# Editing a minibinder against a carboxypeptidase regulatory-like domain-containing protein

The target is a carboxypeptidase regulatory-like domain-containing protein from Leptolyngbyales.

Target sequence: MTTWINLKTARHQVAIAGMVADAETGAAIGGAEVHITHAPERFTRWLALNAMQHGEKWVTLRHRPDRTHTATQGHFSFLDLPDGDYSLTVSLPNSGTRYDRAIVQNITVSRDTEGTIRHHIVEIALPTTALKGQISTGDEPIAMAKIQVEGSPTLAFSDRAGQYLLTQLEVWQPPLDSPRPIVTVSAVGYQTVATGVQLSQGQVQTLDFNLKRN

Starting binder and first template: SKMPAEEFKELVKRVKRGEATEEETDLVYRVGYRLMVDLMNSDDSEISEDEKEILRDIYGDEIDSLN

Computed backbone of the complex, before any changes:
Amino acid sequence: MTTWINLKTARHQVAIAGMVADAETGAAIGGAEVHITHAPERFTRWLALNAMQHGEKWVTLRHRPDRTHTATQGHFSFLDLPDGDYSLTVSLPNSGTRYDRAIVQNITVSRDTEGTIRHHIVEIALPTTALKGQISTGDEPIAMAKIQVEGSPTLAFSDRAGQYLLTQLEVWQPPLDSPRPIVTVSAVGYQTVATGVQLSQGQVQTLDFNLKRN
Amino acid sequence: SKMPAEEFKELVKRVKRGEATEEETDLVYRVGYRLMVDLMNSDDSEISEDEKEILRDIYGDEIDSLN
């Protein structure tokens, strides 16, 4: 008896879909790696068998069923996963310490009696290293104050309520005898303030400034 | 499009020997993944013996332990 093998990829069904964005700004993050880090045991065992077949090339294999990358607008998907529970780990390659990773757990993939996958849509916020706070003189907010960290190409300006958000900072790793990163706040008509700051990867530190008039 | 199982098995053998084109290699692994997902989500009786043999040819005899 002759068995026929269908050479067309079966109808692809989304099993997990979502978007990755900066946790503070909501800006979409393209090129983030989304990796299945927990899966049903049979899938994990199959990944191990598949890895053995590819040898050393497995680590750099572009198209793996357990790994994908976000598109320019932050979207990703995994297709045709077996039923069961999944966890995702998201990171941005080559971001240094500007971002930490995010982990999403308890994503269930299941099929109905027709074989249609009930997929999840997940929203993933990637933690960024950031400063935020209030710039004021006494009780009065200062708009358009400039905030920057020495050595960083990014800067921020306070809004009409005196609030600022400075994201995508690197955690400074000092050389021997090095100073801490210096944040500088300046505004027209006010004395400039400079102070040392300690930053932690993927953490938002709140730091308020009170400026004195010239 | 379809292919007799015996013809597909010969294609798998060529891929494993490094004698297949890149397109043929991609086809084998795409079909292999589909069959594997079907195996994981289906009762064993829904996967033909030819399909199980193809999976063994692609991934090795250890595939039987996933059932």

Every structure and outcome here is computed, so the verdicts reflect predicted interfaces rather than measured affinities.

## N41S and Y59F

What happens with N41S in the binder's second helix and Y59F in its third?

Prediction: Computed binding goes down. In the template, Asn41 hydrogen-bonds to the backbone of target Asp83, and Tyr59 rests against target Trp46. Serine may be too short, or the tyrosine hydroxyl may matter, but the mutant cannot be placed reliably enough to tell.

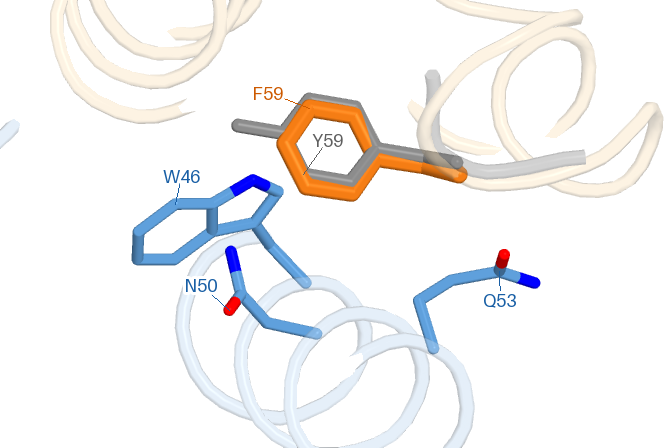
Y59F beside Trp46, Asn50 and Gln53, with the old side chain gray, the new one orange and target residues blue. Only one of the repeated predictions is pictured each time, with dashes for its possible hydrogen bonds; some don't hold up in repeat predictions, and the text doesn't count them.

## K2W and M40Q

How does a mutant with K2W in the binder's strand and M40Q in helix 2 fare?

Prediction: It is predicted to be strongly deleterious, and its pose is uncertain. Lys2 originally lies against target Trp4, while Met40 nestles among target Arg42, Phe43, Trp46 and Pro82. A polar amide probably suits that largely hydrophobic patch poorly, though the bulky new tryptophan could also contribute.

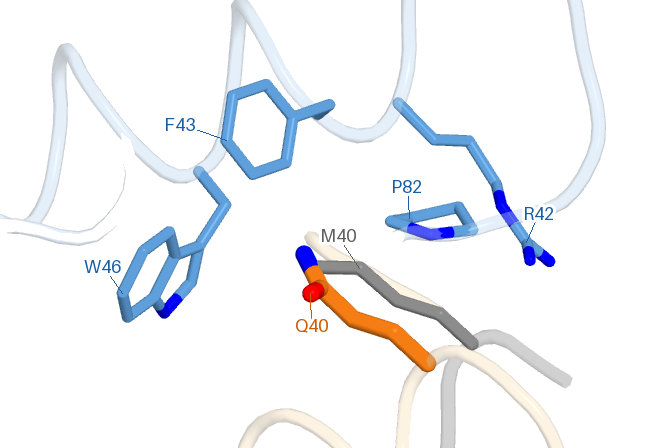
M40Q with target Arg42, Phe43, Trp46 and Pro82.

## V31I and I63N

What follows from V31I in helix 2 and I63N in helix 4?

Prediction: The predicted effect is negative. Template Val31 only grazes target Ile5, Asn6 and Leu7, as Ile63 does target Trp46 and Leu49. These faint contacts explain little, and the mutant has no dependable pose.

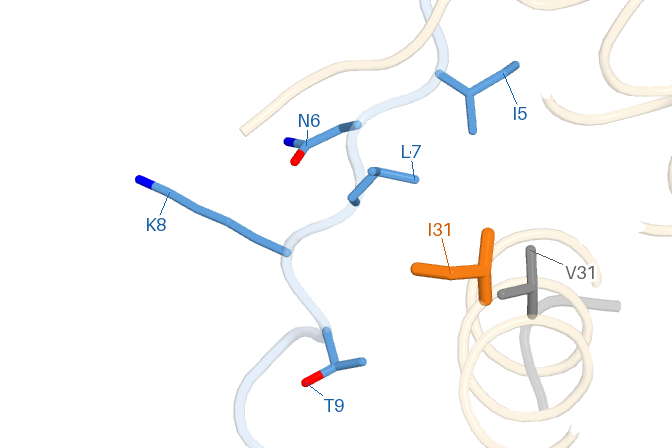
V31I beside target residues Ile5 through Thr9.

## M40Q and N41H

What if the helix 2 neighbors change together, through M40Q and N41H?

Prediction: Computed binding goes down sharply. The edits replace Met40's nonpolar chain and the Asn41 amide that bonds to target Asp83, and no clear binding mode emerges. A second large drop involving M40Q casts suspicion on glutamine, without isolating it.

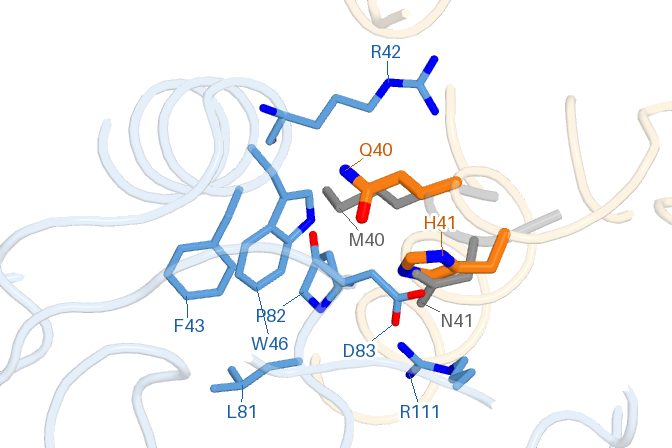
M40Q and N41H near target Arg42, Phe43, Trp46, Pro82 and Asp83.

## K16L and S48A

How do K16L in helix 1 and S48A in a loop affect the binder?

Prediction: The pair is predicted to be deleterious. Template Lys16 hydrogen-bonds to target Gln53, whereas Ser48 just brushes target Thr3. Leucine cannot make that bond, a plausible cause, although the mutant's placement is unresolved.

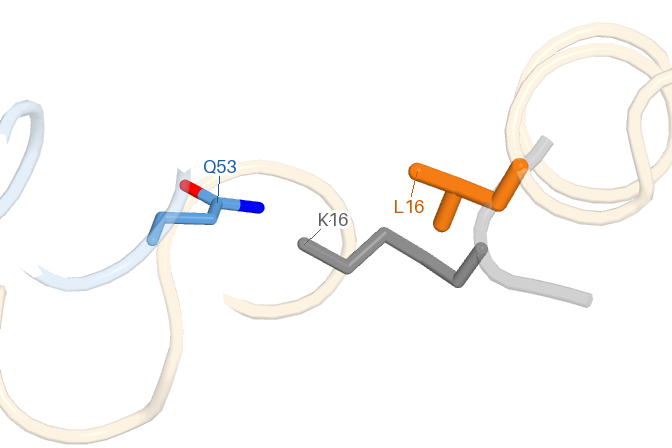
K16L with target Gln53.

## V37L and Y59H

What results from V37L in helix 2 combined with Y59H in helix 3?

Prediction: Computed binding goes up, and this mutant becomes the template. Val37 scarcely reaches the target, but the longer leucine packs against its Asp80, Leu81 and Pro82, probably filling spare room. His59 keeps tyrosine's contact with target Trp46 and adds a hydrogen bond to it, while the binder's backbone bond to target Gln53 disappears. Either edit could account for the gain.

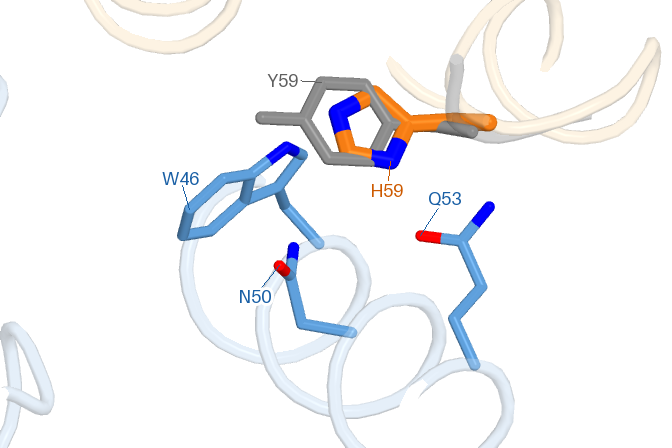
Y59H among target Trp46, Asn50 and Gln53.

## L37V, N41D and I63L

What do L37V and N41D in helix 2 do alongside I63L in helix 4?

Prediction: The predicted effect is strongly negative, with no trustworthy pose. Valine gives up Leu37's reach toward target Leu81 and Pro82. Unlike Asn41, aspartate cannot donate a side-chain hydrogen bond to target Asp83's backbone, and it brings negative charge near that acidic residue. Both seem likelier causes than the conservative swap at Ile63, which only skims target Trp46 and Leu49.

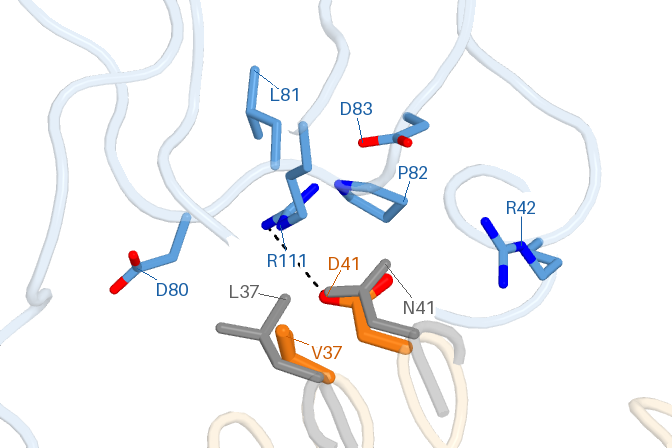
N41D and L37V near target Asp80, Leu81, Pro82 and Asp83.

## M3I, E46S and H59Y

How does the template respond to M3I in the strand, E46S in a loop and H59Y in helix 3?

Prediction: The combination is predicted to be beneficial and is carried forward. Ile3 preserves methionine's backbone pairing with target Ile5 and its packing on target Leu7. Binder Lys2 gains contact with target Ile5 and Asn6, perhaps because isoleucine favors strand geometry. Position 46 has no lasting contact before or after. Tyr59 trades histidine's hydrogen bond for packing on target Asn50 as well as Trp46, suggesting that the bond is dispensable.

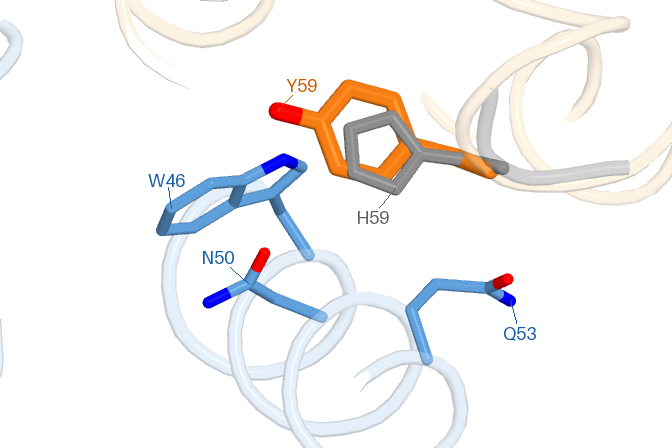
H59Y with target Trp46, Asn50 and Gln53.

## D38P and S42G

What comes of D38P in helix 2 and S42G in the following loop?

Prediction: The predicted effect is positive, making this the new template. Neither old residue steadily touches the target, and afterward only Gly42 grazes target Arg42. Binder Asn41 gains packing on target Pro82, while Met36 loses target Phe43 and Met40 loses its backbone bond to target Arg42. Proline and glycine may reshape the helix end, but the contacts do not clearly explain the gain.

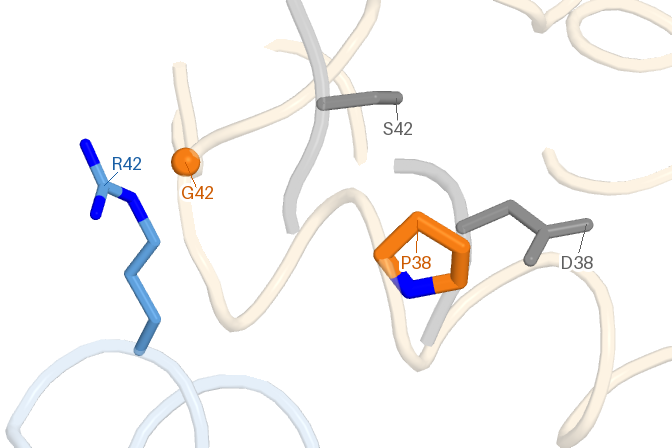
S42G and D38P with target Arg42, the old binder laid onto the new pose.

## F8G and E51V

What is the effect of F8G in helix 1 with E51V in helix 3?

Prediction: The mutant is predicted to be neutral, so the template stays. Glycine abandons Phe8's packing on target Ile5 and Leu7, while Val51, like glutamate, only brushes target Thr3 and Ile5. The ring appears expendable here, though a new hydrogen bond from binder Asn67 to target Arg42 may compensate.

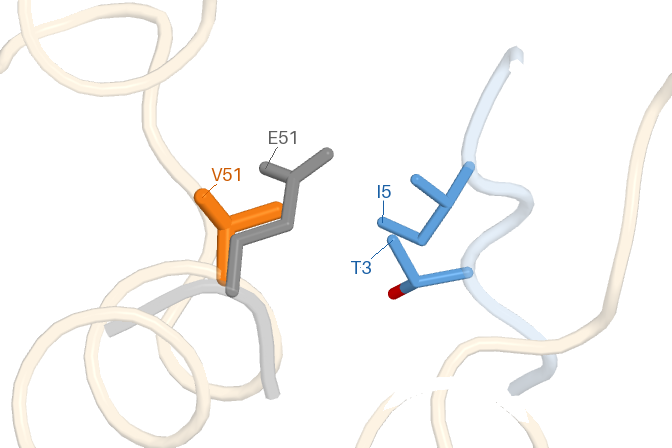
E51V beside target Thr3 and Ile5.

## A5L and Y33M

Where do A5L in helix 1 and Y33M in helix 2 take the design?

Prediction: Computed binding goes down steeply. Leu5 retains alanine's backbone bond to target Thr3 but loses contact with target Ile5, possibly because it is too bulky. Met33 still meets target Trp46 and touches Pro65, yet lacks the hydroxyl that links Tyr33 to target Asp80's backbone. Either loss could matter.

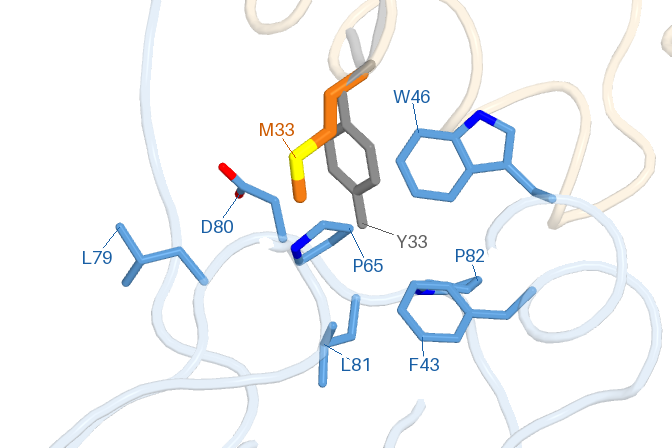
Y33M near target Trp46, Pro65 and Asp80.

## R30N and E51Q

What happens when R30N in helix 2 accompanies E51Q in helix 3?

Prediction: Computed binding is essentially unchanged, and the template is kept. Asn30 loses arginine's glancing contact with target Thr9. Gln51 still skims target Ile5, though no longer Thr3. Both positions seem peripheral enough to give up their charges.

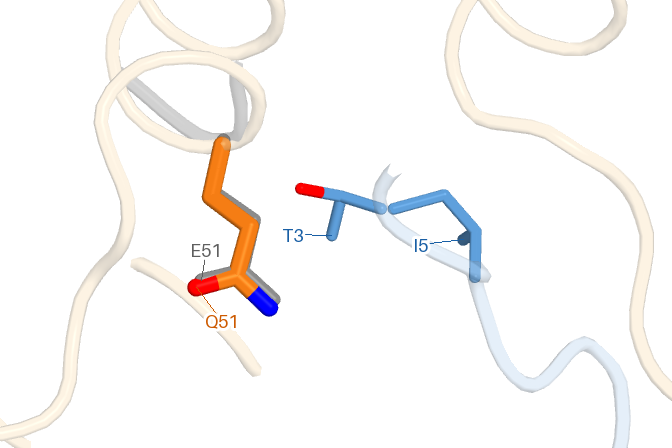
E51Q with target Thr3 and Ile5.

## V31S and R34H

How does helix 2 take V31S together with R34H?

Prediction: These edits are predicted to be highly deleterious. Arg34's hydrogen bond to the backbone of target Asn6 vanishes, and His34 instead bonds to target Thr9 and packs on Asp80. Ser31, like valine, only grazes the target around Leu7. Arginine's long reach may anchor the target's strand in a way histidine cannot.

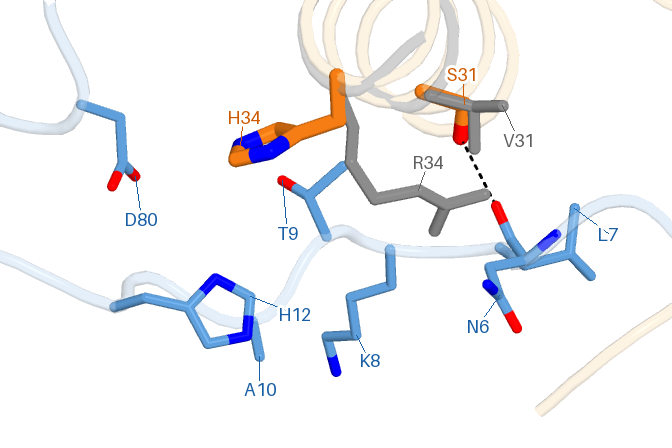
R34H and V31S near target Asn6, Leu7, Thr9 and Asp80.

## P4V, L37K and I58V

What follows from P4V in the strand, L37K in helix 2 and I58V in helix 3?

Prediction: The predicted effect is markedly negative, and the pose is unreliable. Template Pro4 rests on target Trp4, Leu37 covers target Asp80 through Pro82, and Ile58 hardly reaches target Gln53. Lysine may put charge where nonpolar packing is preferred, though losing proline could also hurt.

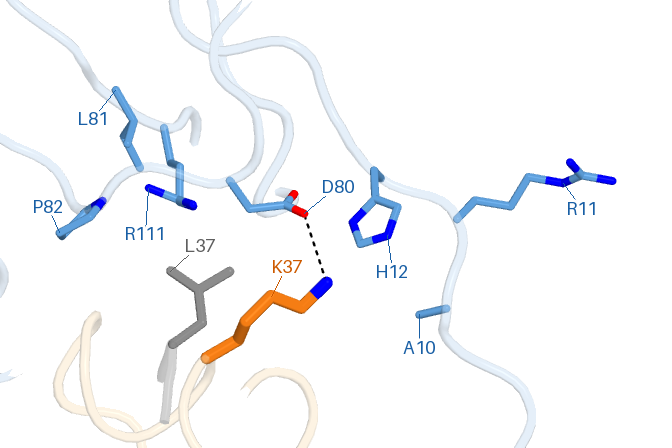
L37K near target Asp80, Leu81, Pro82 and Arg111.

## F8G and R34H

What if F8G in helix 1 is paired with R34H in helix 2?

Prediction: Computed binding goes down. Gly8 vacates target Ile5 and Leu7, and His34 packs there, giving up arginine's bond to target Asn6. The binder's strand also shifts, with Ile3 gaining a backbone bond to target Trp4 and leaving Leu7. Since F8G is tolerated alongside E51V, R34H is the likelier cause.

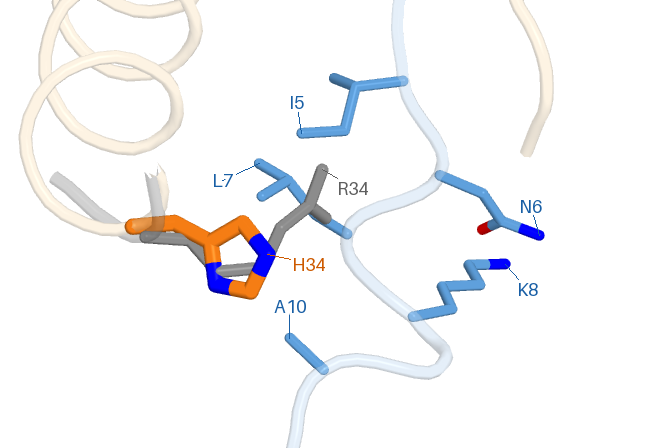
R34H beside target Ile5, Asn6 and Leu7.

## M40E and I58T

How does a mutant carrying M40E in helix 2 and I58T in helix 3 compare?

Prediction: It is predicted to be severely deleterious, with no convincing placement. Ile58 is marginal, just brushing target Gln53, but Met40 sits against target Phe43, Trp46 and Pro82. Burying a carboxylate there is probably costly despite nearby target Arg42, consistent with both M40Q mutants.

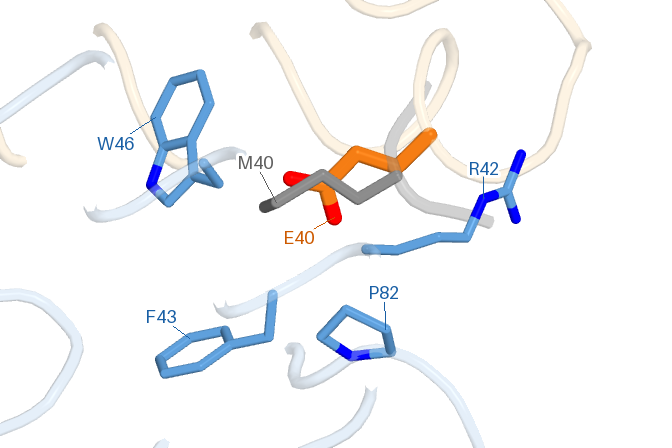
M40E with target Arg42, Phe43, Trp46 and Pro82.

## The final design

The best design is the D38P and S42G mutant, which also inherits M3I, V37L and E46S, with tyrosine restored at 59. Its interface is confidently modelled, and its computed binding is far above the start's.

Final sequence: SKIPAEEFKELVKRVKRGEATEEETDLVYRVGYRLMLPLMNGDDSSISEDEKEILRDIYGDEIDSLN

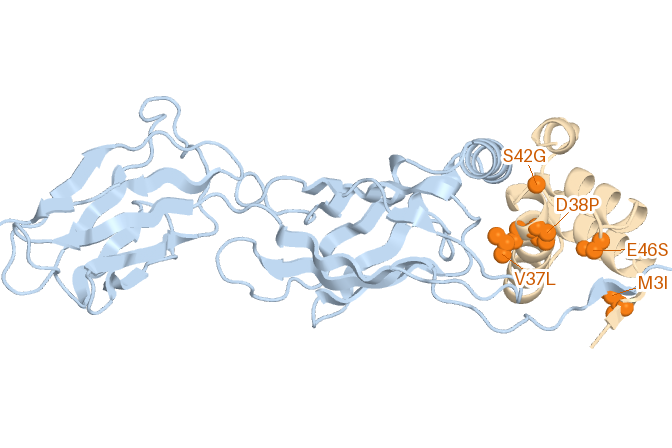
The final complex, target pale blue and binder pale orange, with side chains that differ from the start as orange spheres.

## What this target wants

Because edits come in groups, individual preferences remain inferences. The predictions favor a binder strand paired with the target's Ile5 to Leu7 stretch, with Ile3, Pro4 and a small Ala5. They also favor nonpolar Leu37 and Met40 against the target's Pro82 region, and Tyr33 and an aromatic residue at 59 against target Trp46.

Among the binder's polar contacts, they favor keeping Tyr33, Arg34 and Asn41 bonded to the backbones of target Asp80, Asn6 and Asp83, respectively, and Lys16 to target Gln53. Binder Pro38 and Gly42 are favored as a pair, while positions 30 and 51 appear tolerant. The predictions argue against polar or charged residues at 40, valine or lysine at 37, histidine at 34, and replacing Tyr33 or Asn41.